A tryptophan on a helix is the landmark of this site on a bacterial ABM domain-containing protein. Around it lie a patch of leucines and prolines, several glutamates and a strand. The binder is an antibody Fv. Every structure and binding effect described here comes from computation, and none has been measured.

Target: MSQPIYVTAKFRIKTEKLSEANALMQNLITKTLQNEENCISYTYLKNNNVENEFTSFEIWKDADAEANHWTTSHIAEALKQLPEMLETEPEINKWNRI

Starting Fv: VH: EVQLVQSGAEVKKPGASVKVSCKASGYLPFGQFLYWVRQAPGQGLEWIGEIHIGNGETNFNEKFKSRATLTVDTSTSTAYLELSSLRSEDTAVYYCARMFITSYWGQGTLVTVSS VL: DIQMTQSPSSLSASVGDRVTITCKASQNADNKLAWFQQKPGKAPKGLIYSASSLQSGVPSRFSGSGSGTDFTLTISSLQPEDFATYYCQQRYDDPMTFGQGTKVEIK

Co-folded model of the target and the binder:
Amino acid sequence: MSQPIYVTAKFRIKTEKLSEANALMQNLITKTLQNEENCISYTYLKNNNVENEFTSFEIWKDADAEANHWTTSHIAEALKQLPEMLETEPEINKWNRI
Amino acid sequence: EVQLVQSGAEVKKPGASVKVSCKASGYLPFGQFLYWVRQAPGQGLEWIGEIHIGNGETNFNEKFKSRATLTVDTSTSTAYLELSSLRSEDTAVYYCARMFITSYWGQGTLVTVSS
Amino acid sequence: DIQMTQSPSSLSASVGDRVTITCKASQNADNKLAWFQQKPGKAPKGLIYSASSLQSGVPSRFSGSGSGTDFTLTISSLQPEDFATYYCQQRYDDPMTFGQGTKVEIK
Repeated sequence: MSQPIYVTAKFRIKTEKLSEANALMQNLITKTLQNEENCISYTYLKNNNVENEFTSFEIWKDADAEANHWTTSHIAEALKQLPEMLETEPEINKWNRI
Repeated sequence: EVQLVQSGAEVKKPGASVKVSCKASGYLPFGQFLYWVRQAPGQGLEWIGEIHIGNGETNFNEKFKSRATLTVDTSTSTAYLELSSLRSEDTAVYYCARMFITSYWGQGTLVTVSS
Repeated sequence: DIQMTQSPSSLSASVGDRVTITCKASQNADNKLAWFQQKPGKAPKGLIYSASSLQSGVPSRFSGSGSGTDFTLTISSLQPEDFATYYCQQRYDDPMTFGQGTKVEIK
């Protein structure tokens, strides 16, 4: 029995790109939930204490669903824009529920 | 932090094939490309090709397209370059690299082609 | 294919000097230009991406500028550890291509 995969991707956005990045994140939430049947949950969270820091919080039905996410057109489009917006490389972690 | 660790040096005869491995430590998102670049002794850098880690799509420098094969094994986080019909001018250090914001390069694999 | 031409092919400089290296693309490369540093026997190390964005951990004395076809890497005050070969790379179109390299030597 496969287990849901939890993913967090933490990153910081260049201050001058915050508006553009917010629009990109909103579009990713919408496209992921509309087009990926095996996405259980997909959102972005803002750090209340660090204005330009965010994390995704994602739940995938299984490892195949998580892997498929990276092959979608909406992720491919986002990956073209992200280098110009990010201060640092995203820190990506995968988790299993206890 | 991603590290790319490549297989050891190889000595080959003309006409043979070589297969160089590149193992990633740390998380390597499936939505990214892994790049292969070589450097002949005393020469500059030359792009061989790239492979999309998630779906296996490849793009090649036309110079290598007929002789190069790129694969990825996601279960072991290992990518492979195979180059066939080797010639002496294929003697080079072969690098794998990840190029997004931060560039991570493998340590390089020396392939020597001599009779 | 987009050809990348670096100038100069080599230069000699002293610690503290301002060093400028240029890279010219044969066709528009937008801002999809990276700069790398390579020391003998070592893999290249990334310095600049997207023409002017500094990679994390790279000293602020390195900067990049340009777009389209003309790009520049500047080292504002050369340090002993900066003697190396520098490459530009366009990432705009396949095949990705590198400049021929610029060797920065101690005077």

Numbering runs sequentially along each chain. Binder residues carry HC or LC, for heavy or light chain, and unprefixed residues are the target's. At the start, HC Y27 and HC F30 meet the tryptophan, W70, while HC F100 and HC I101 cover P83 and L86. HC R98 pairs with E89, and LC K32 with E84. Each trial is compared with the reference, the best design so far.

Trial 1, HC F100→L, is predicted to weaken binding. The phenylalanine in CDR-H3 rests on L79, P83 and L86, and the variant has no reliable pose. Leucine may be too small to span this patch.

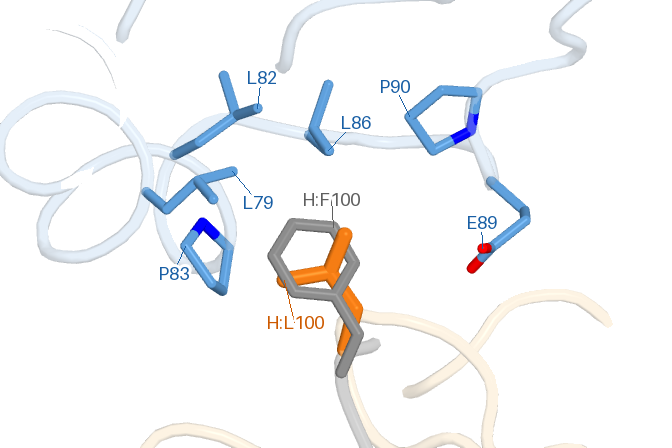
HC F100→L beside L79, P83 and L86, with the old side chain gray, the new one orange and target residues blue. The close-ups each come from a single predicted structure, whose polar contacts are dashed; the description keeps to bonds found in a majority of the models.

In trial 2, HC N55→Y is expected to hurt. The asparagine in CDR-H2 lies against T71. A bulky ring may not fit there, though the variant's placement is too uncertain to tell.

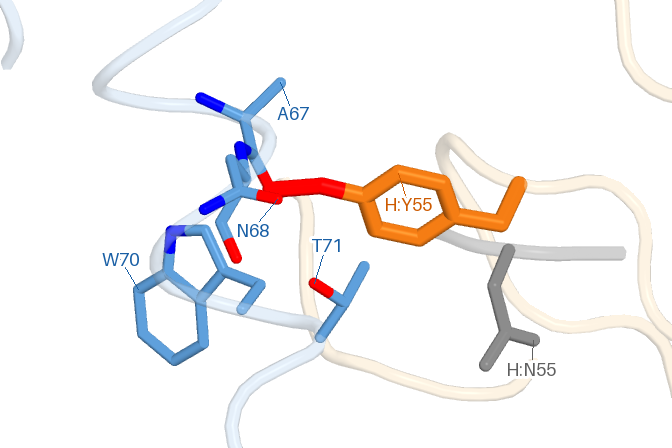
HC N55→Y near A67, W70 and T71.

Trial 3 tries HC I101→K, which is predicted to weaken binding. Isoleucine touches P83 and L86, a nonpolar surface that probably suits a charge poorly. No dependable pose emerges.

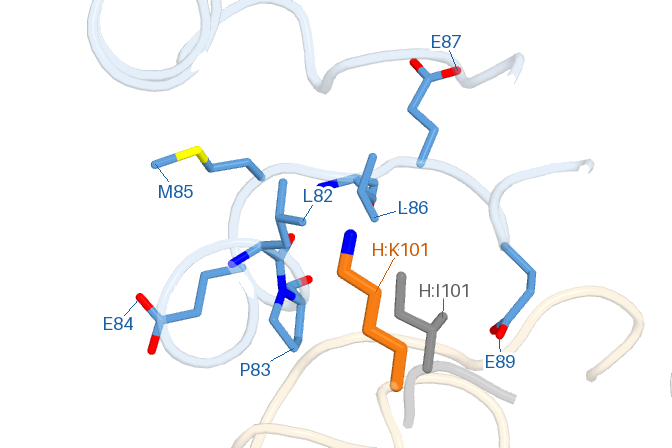
HC I101→K near P83 and L86, with the variant laid onto the earlier design's pose.

Trial 4 combines HC P29→F/G31→S/R98→Y/F100→Y and is expected to hurt. It alters residues touching I92 and the leucine patch and removes the charge that pairs with E89. With four substitutions and no trustworthy pose, the cause stays open.

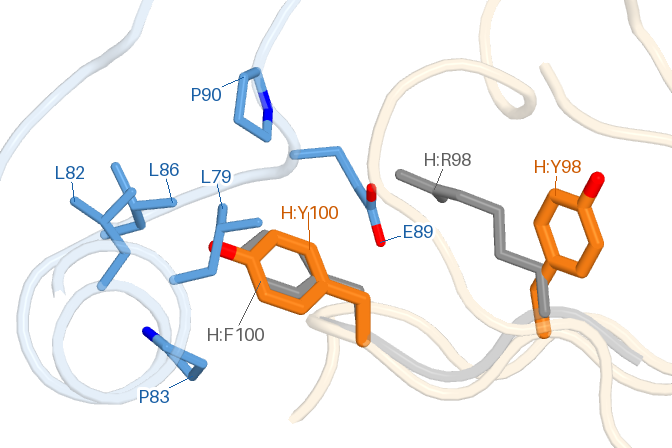
HC R98→Y/F100→Y near L79, P83, L86 and E89.

LC N31→S, in trial 5, is predicted to strengthen binding greatly and becomes the reference. The asparagine in CDR-L1 hydrogen-bonds to E84, which serine only grazes. However, LC K32 now packs against E84, LC Y49 bonds to the L86 backbone, and LC S50 bonds to K14. The shorter side chain may let the light chain settle more favorably.

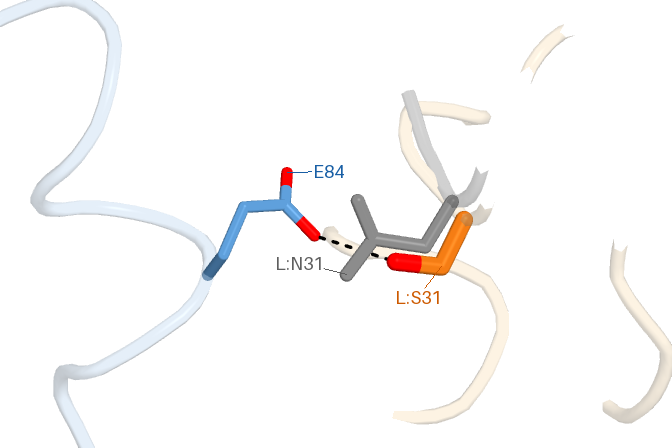
LC N31→S beside E84, with the old binder laid onto the new pose.

Trial 6, HC F100→Y, is expected to hurt. Tyrosine keeps L79 and P83 and adds a hydrogen bond to the L79 backbone, but gives up L82 and L86. HC Y27 also leaves I92, and the light chain's contacts shift. The hydroxyl seems to pull the ring away from part of its nonpolar seat.

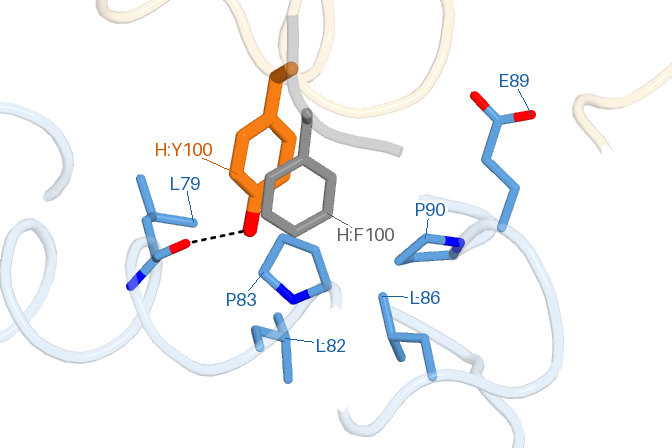
HC F100→Y among L79, L82, P83 and L86.

In trial 7, HC P29→S is expected to help, and it is carried forward. The proline in CDR-H1 packs against W70 and I92, whereas serine just brushes W70. The contacts do not explain the gain, although freeing the loop from proline's constraint could contribute.

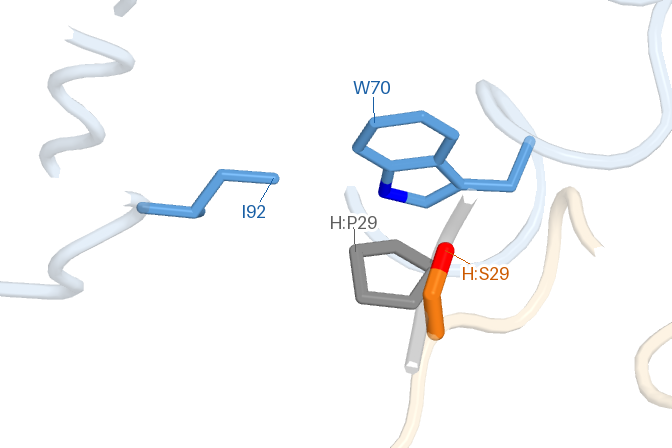
HC P29→S near W70 and I92.

Trial 8 brings HC S29→N/Q32→L/G54→V with LC Q55→E, a set that is predicted to strengthen binding and becomes the reference. HC L32 reaches L79, which the glutamine did not steadily touch, and HC V54 packs on T71, which glycine only skimmed. HC H52 gains a bond to the W70 backbone, and HC N55 meets T71. HC N29 still only brushes W70, and LC E55 makes no lasting contact. Added nonpolar coverage is a plausible cause, but the credit is shared.

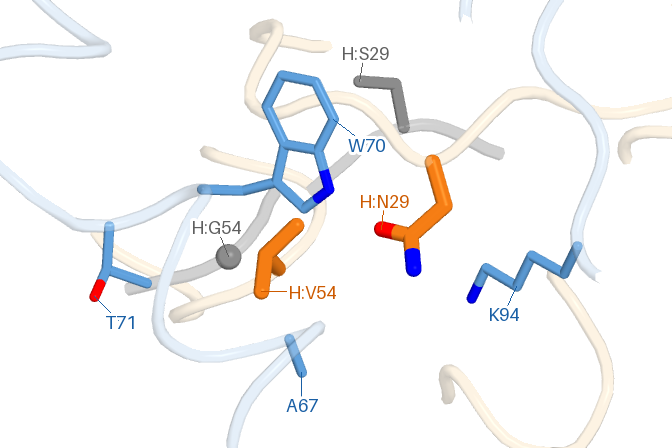
HC S29→N/G54→V near A67, W70, T71 and K94.

Trial 9 returns to HC F100→L, which is predicted to weaken binding here too. Phenylalanine by now spans L79, L82, P83, L86 and P90, while leucine holds only L79 and P83. HC I101 loses T88, and new HC Y27 bonds to E66 and W70 do not compensate. The patch appears to need a broad, wholly nonpolar ring.

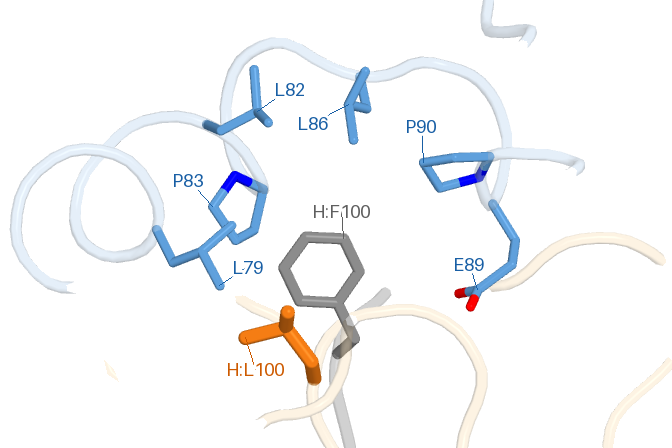
HC F100→L among L79, L82, P83, L86 and P90.

HC G31→P/F33→D/I53→P/I101→V, in trial 10, is expected to help, and all four substitutions are kept. HC P31 packs against W70, which glycine hardly touched, and HC F30 gains P90. HC V101 retains L86 and E89 but lets go of P83 and T88. HC positions 33 and 53 have no stable target contact before or after. The prolines may steady their loops, though their effect is not isolated.

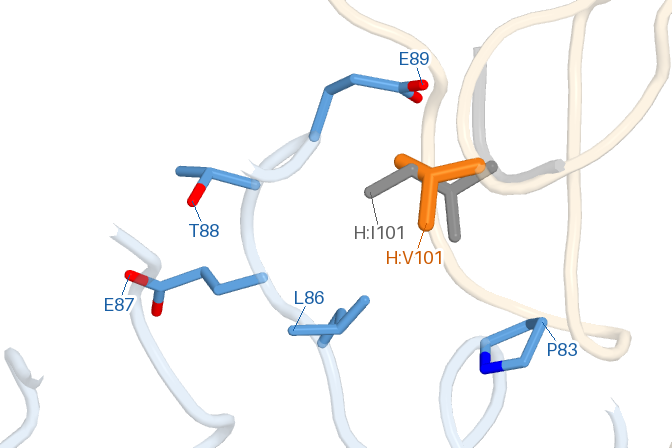
HC I101→V near P83, L86, T88 and E89.

Trial 11, HC Y27→F/F30→Y with LC S31→N/S53→N, is predicted to weaken binding sharply. Without its hydroxyl, HC F27 loses the bond to the I92 backbone and the packing on E91 and I92. HC Y30 bonds to E89 but leaves L79 and P90. The two light-chain positions keep their contacts, though LC S50 loses its bond to E84. The aromatic swaps are suspects, as is undoing the substitution from trial 5.

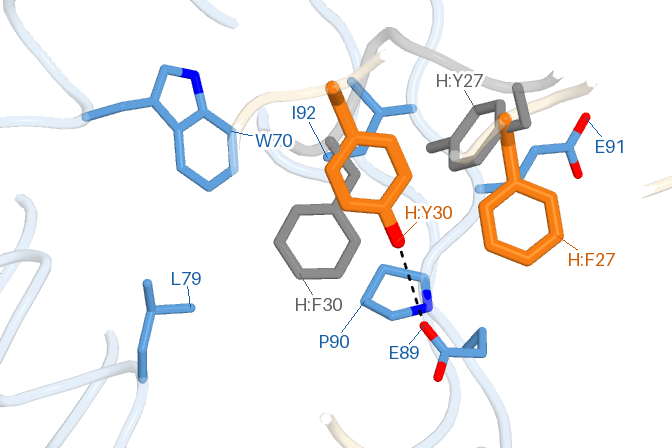
HC Y27→F/F30→Y near W70, L79, E89, P90 and I92.

In trial 12, HC N29→L/H52→R/F100→L with LC Y49→R is expected to hurt badly. HC N29, which in the reference bonds to the I92 backbone and packs on I92 and K94, gives way to a leucine with no steady contact. HC R52 abandons W70 and T71, HC L100 misses L79 and L82, and HC F30 loses much of its packing. LC R49 makes backbone bonds but puts a positive charge near K14. Any of these could contribute.

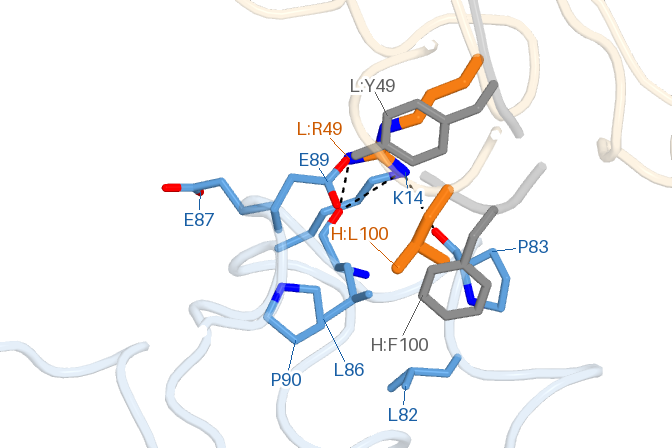
HC F100→L with LC Y49→R near K14, L82, P83 and L86.

Trial 13 joins HC F30→L/R98→K/V101→F to LC Y49→F and is predicted to weaken binding severely. It removes the ring on W70, changes the partner of E89, adds bulk beside L86 and deletes the hydroxyl available to the L86 backbone. The variant cannot be placed with confidence, so these effects remain entangled.

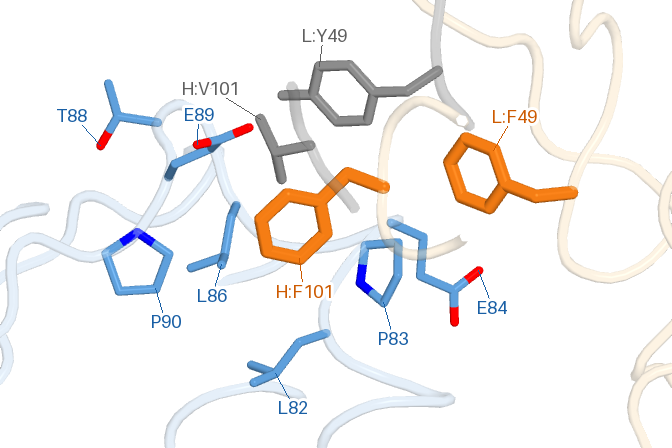
HC V101→F with LC Y49→F near P83, L86 and E89.

HC R98→K alone, in trial 14, is expected to hurt. Lysine keeps the charge but loses the salt bridge with E89, and HC L32 slips off L79. Arginine's reach and forked tip probably matter as well as its charge.

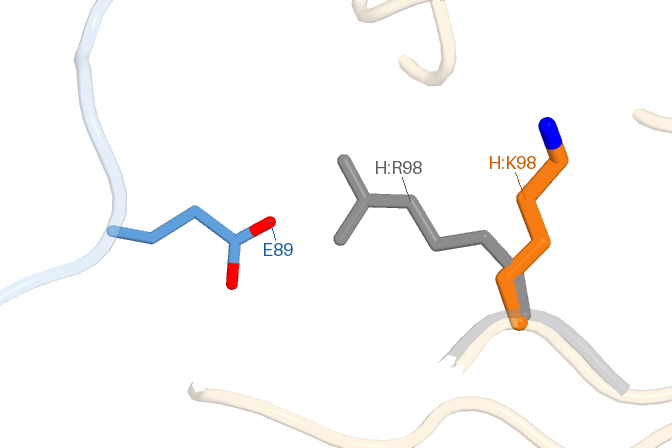
HC R98→K beside E89.

Trial 15, HC V101→I, is predicted to leave binding about the same, so valine stays. Isoleucine trades L86 for P83 and T88 and adds a backbone bond with E89. HC T102 gains packing on E89, while HC F100 loses P90. Either branched nonpolar residue seems acceptable.

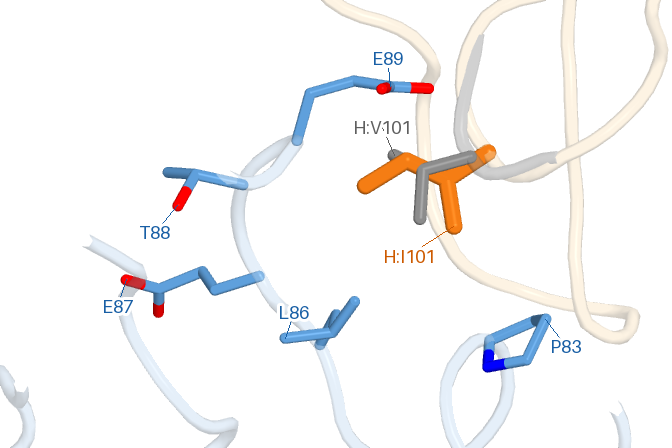
HC V101→I near P83, L86, T88 and E89.

Trial 16, HC N55→V/R98→K with LC S31→Q/S50→N, is expected to hurt considerably and yields no credible pose. It replaces the residue on T71, repeats the lysine of trial 14 and enlarges two serines beside E84, where LC S50 forms a hydrogen bond. Crowding there is possible but unproven.

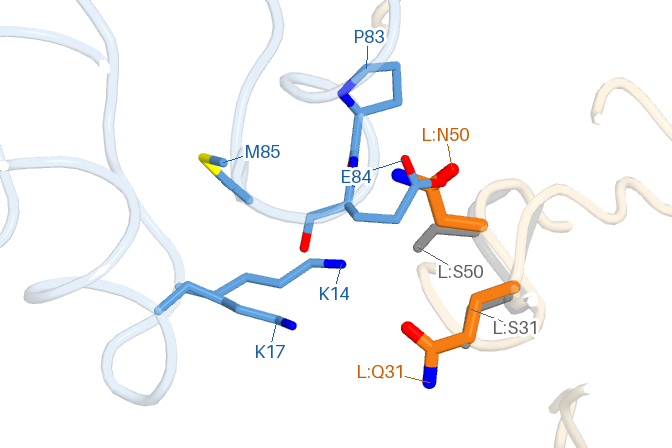
LC S31→Q/S50→N near K14 and E84, with the variant laid onto the earlier design's pose.

In trial 17, HC L32→G is predicted to weaken binding. Glycine has no side chain to lay against L79, and both salt bridges, HC R98 to E89 and LC K32 to E84, disappear, although HC V101 gains a backbone bond with E89. The leucine may help hold the wider interface in register.

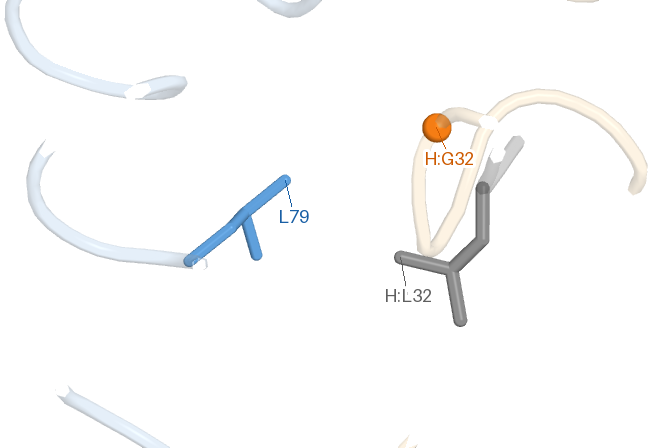
HC L32→G beside L79.

Trial 18, HC T102→D, is expected to help and becomes the reference. Threonine bonds to E89 through both backbone and side chain. Aspartate keeps the backbone bond and packs against E89, despite their like charges. HC V101 gains packing on T88 and its own backbone bond with E89, so a better-seated CDR-H3 may outweigh the repulsion.

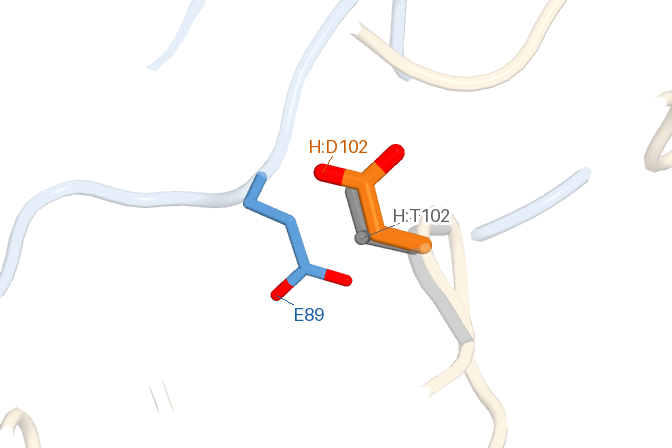
HC T102→D beside E89.

The trial 18 design is the best overall, with a confidently modelled interface and predicted binding far stronger than at the start.

Final Fv: VH: EVQLVQSGAEVKKPGASVKVSCKASGYLNFPLDLYWVRQAPGQGLEWIGEIHPVNGETNFNEKFKSRATLTVDTSTSTAYLELSSLRSEDTAVYYCARMFVDSYWGQGTLVTVSS VL: DIQMTQSPSSLSASVGDRVTITCKASQNADSKLAWFQQKPGKAPKGLIYSASSLESGVPSRFSGSGSGTDFTLTISSLQPEDFATYYCQQRYDDPMTFGQGTKVEIK

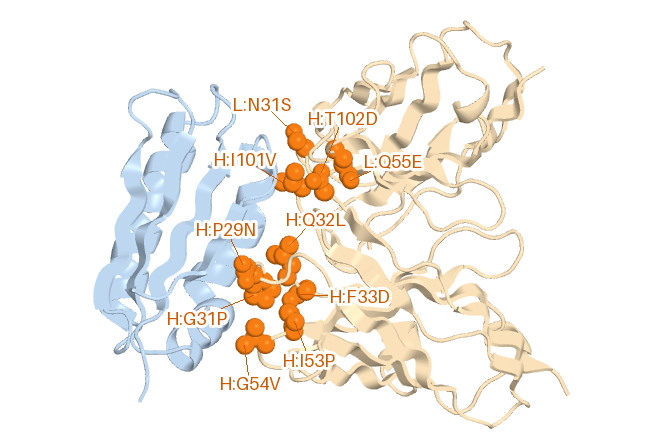
The final complex, with the target pale blue, the binder pale orange and side chains that differ from the start as orange spheres.

The predictions favor a nonpolar center: phenylalanine at HC 100 across L79, L82, P83, L86 and P90, leucine at HC 32 against L79, and valine or isoleucine at HC 101. E89 is best met by arginine at HC 98 and backbone bonds from HC 101 and HC 102, where aspartate is preferred to threonine. Near E84, they favor a small serine at LC 31, alongside the contacts of LC K32 and LC S50.

Other contacts have less direct support, because these residues were tested only in groups. HC F30, HC P31 and HC H52 surround W70, HC V54 covers T71, and HC Y27, HC N29 and LC Y49 bond to the target's backbone. The substitutions to avoid, on these predictions, are leucine or tyrosine at HC 100, lysine at HC 98 or HC 101, glycine at HC 32, tyrosine at HC 55, and a return to proline at HC 29 or asparagine at LC 31.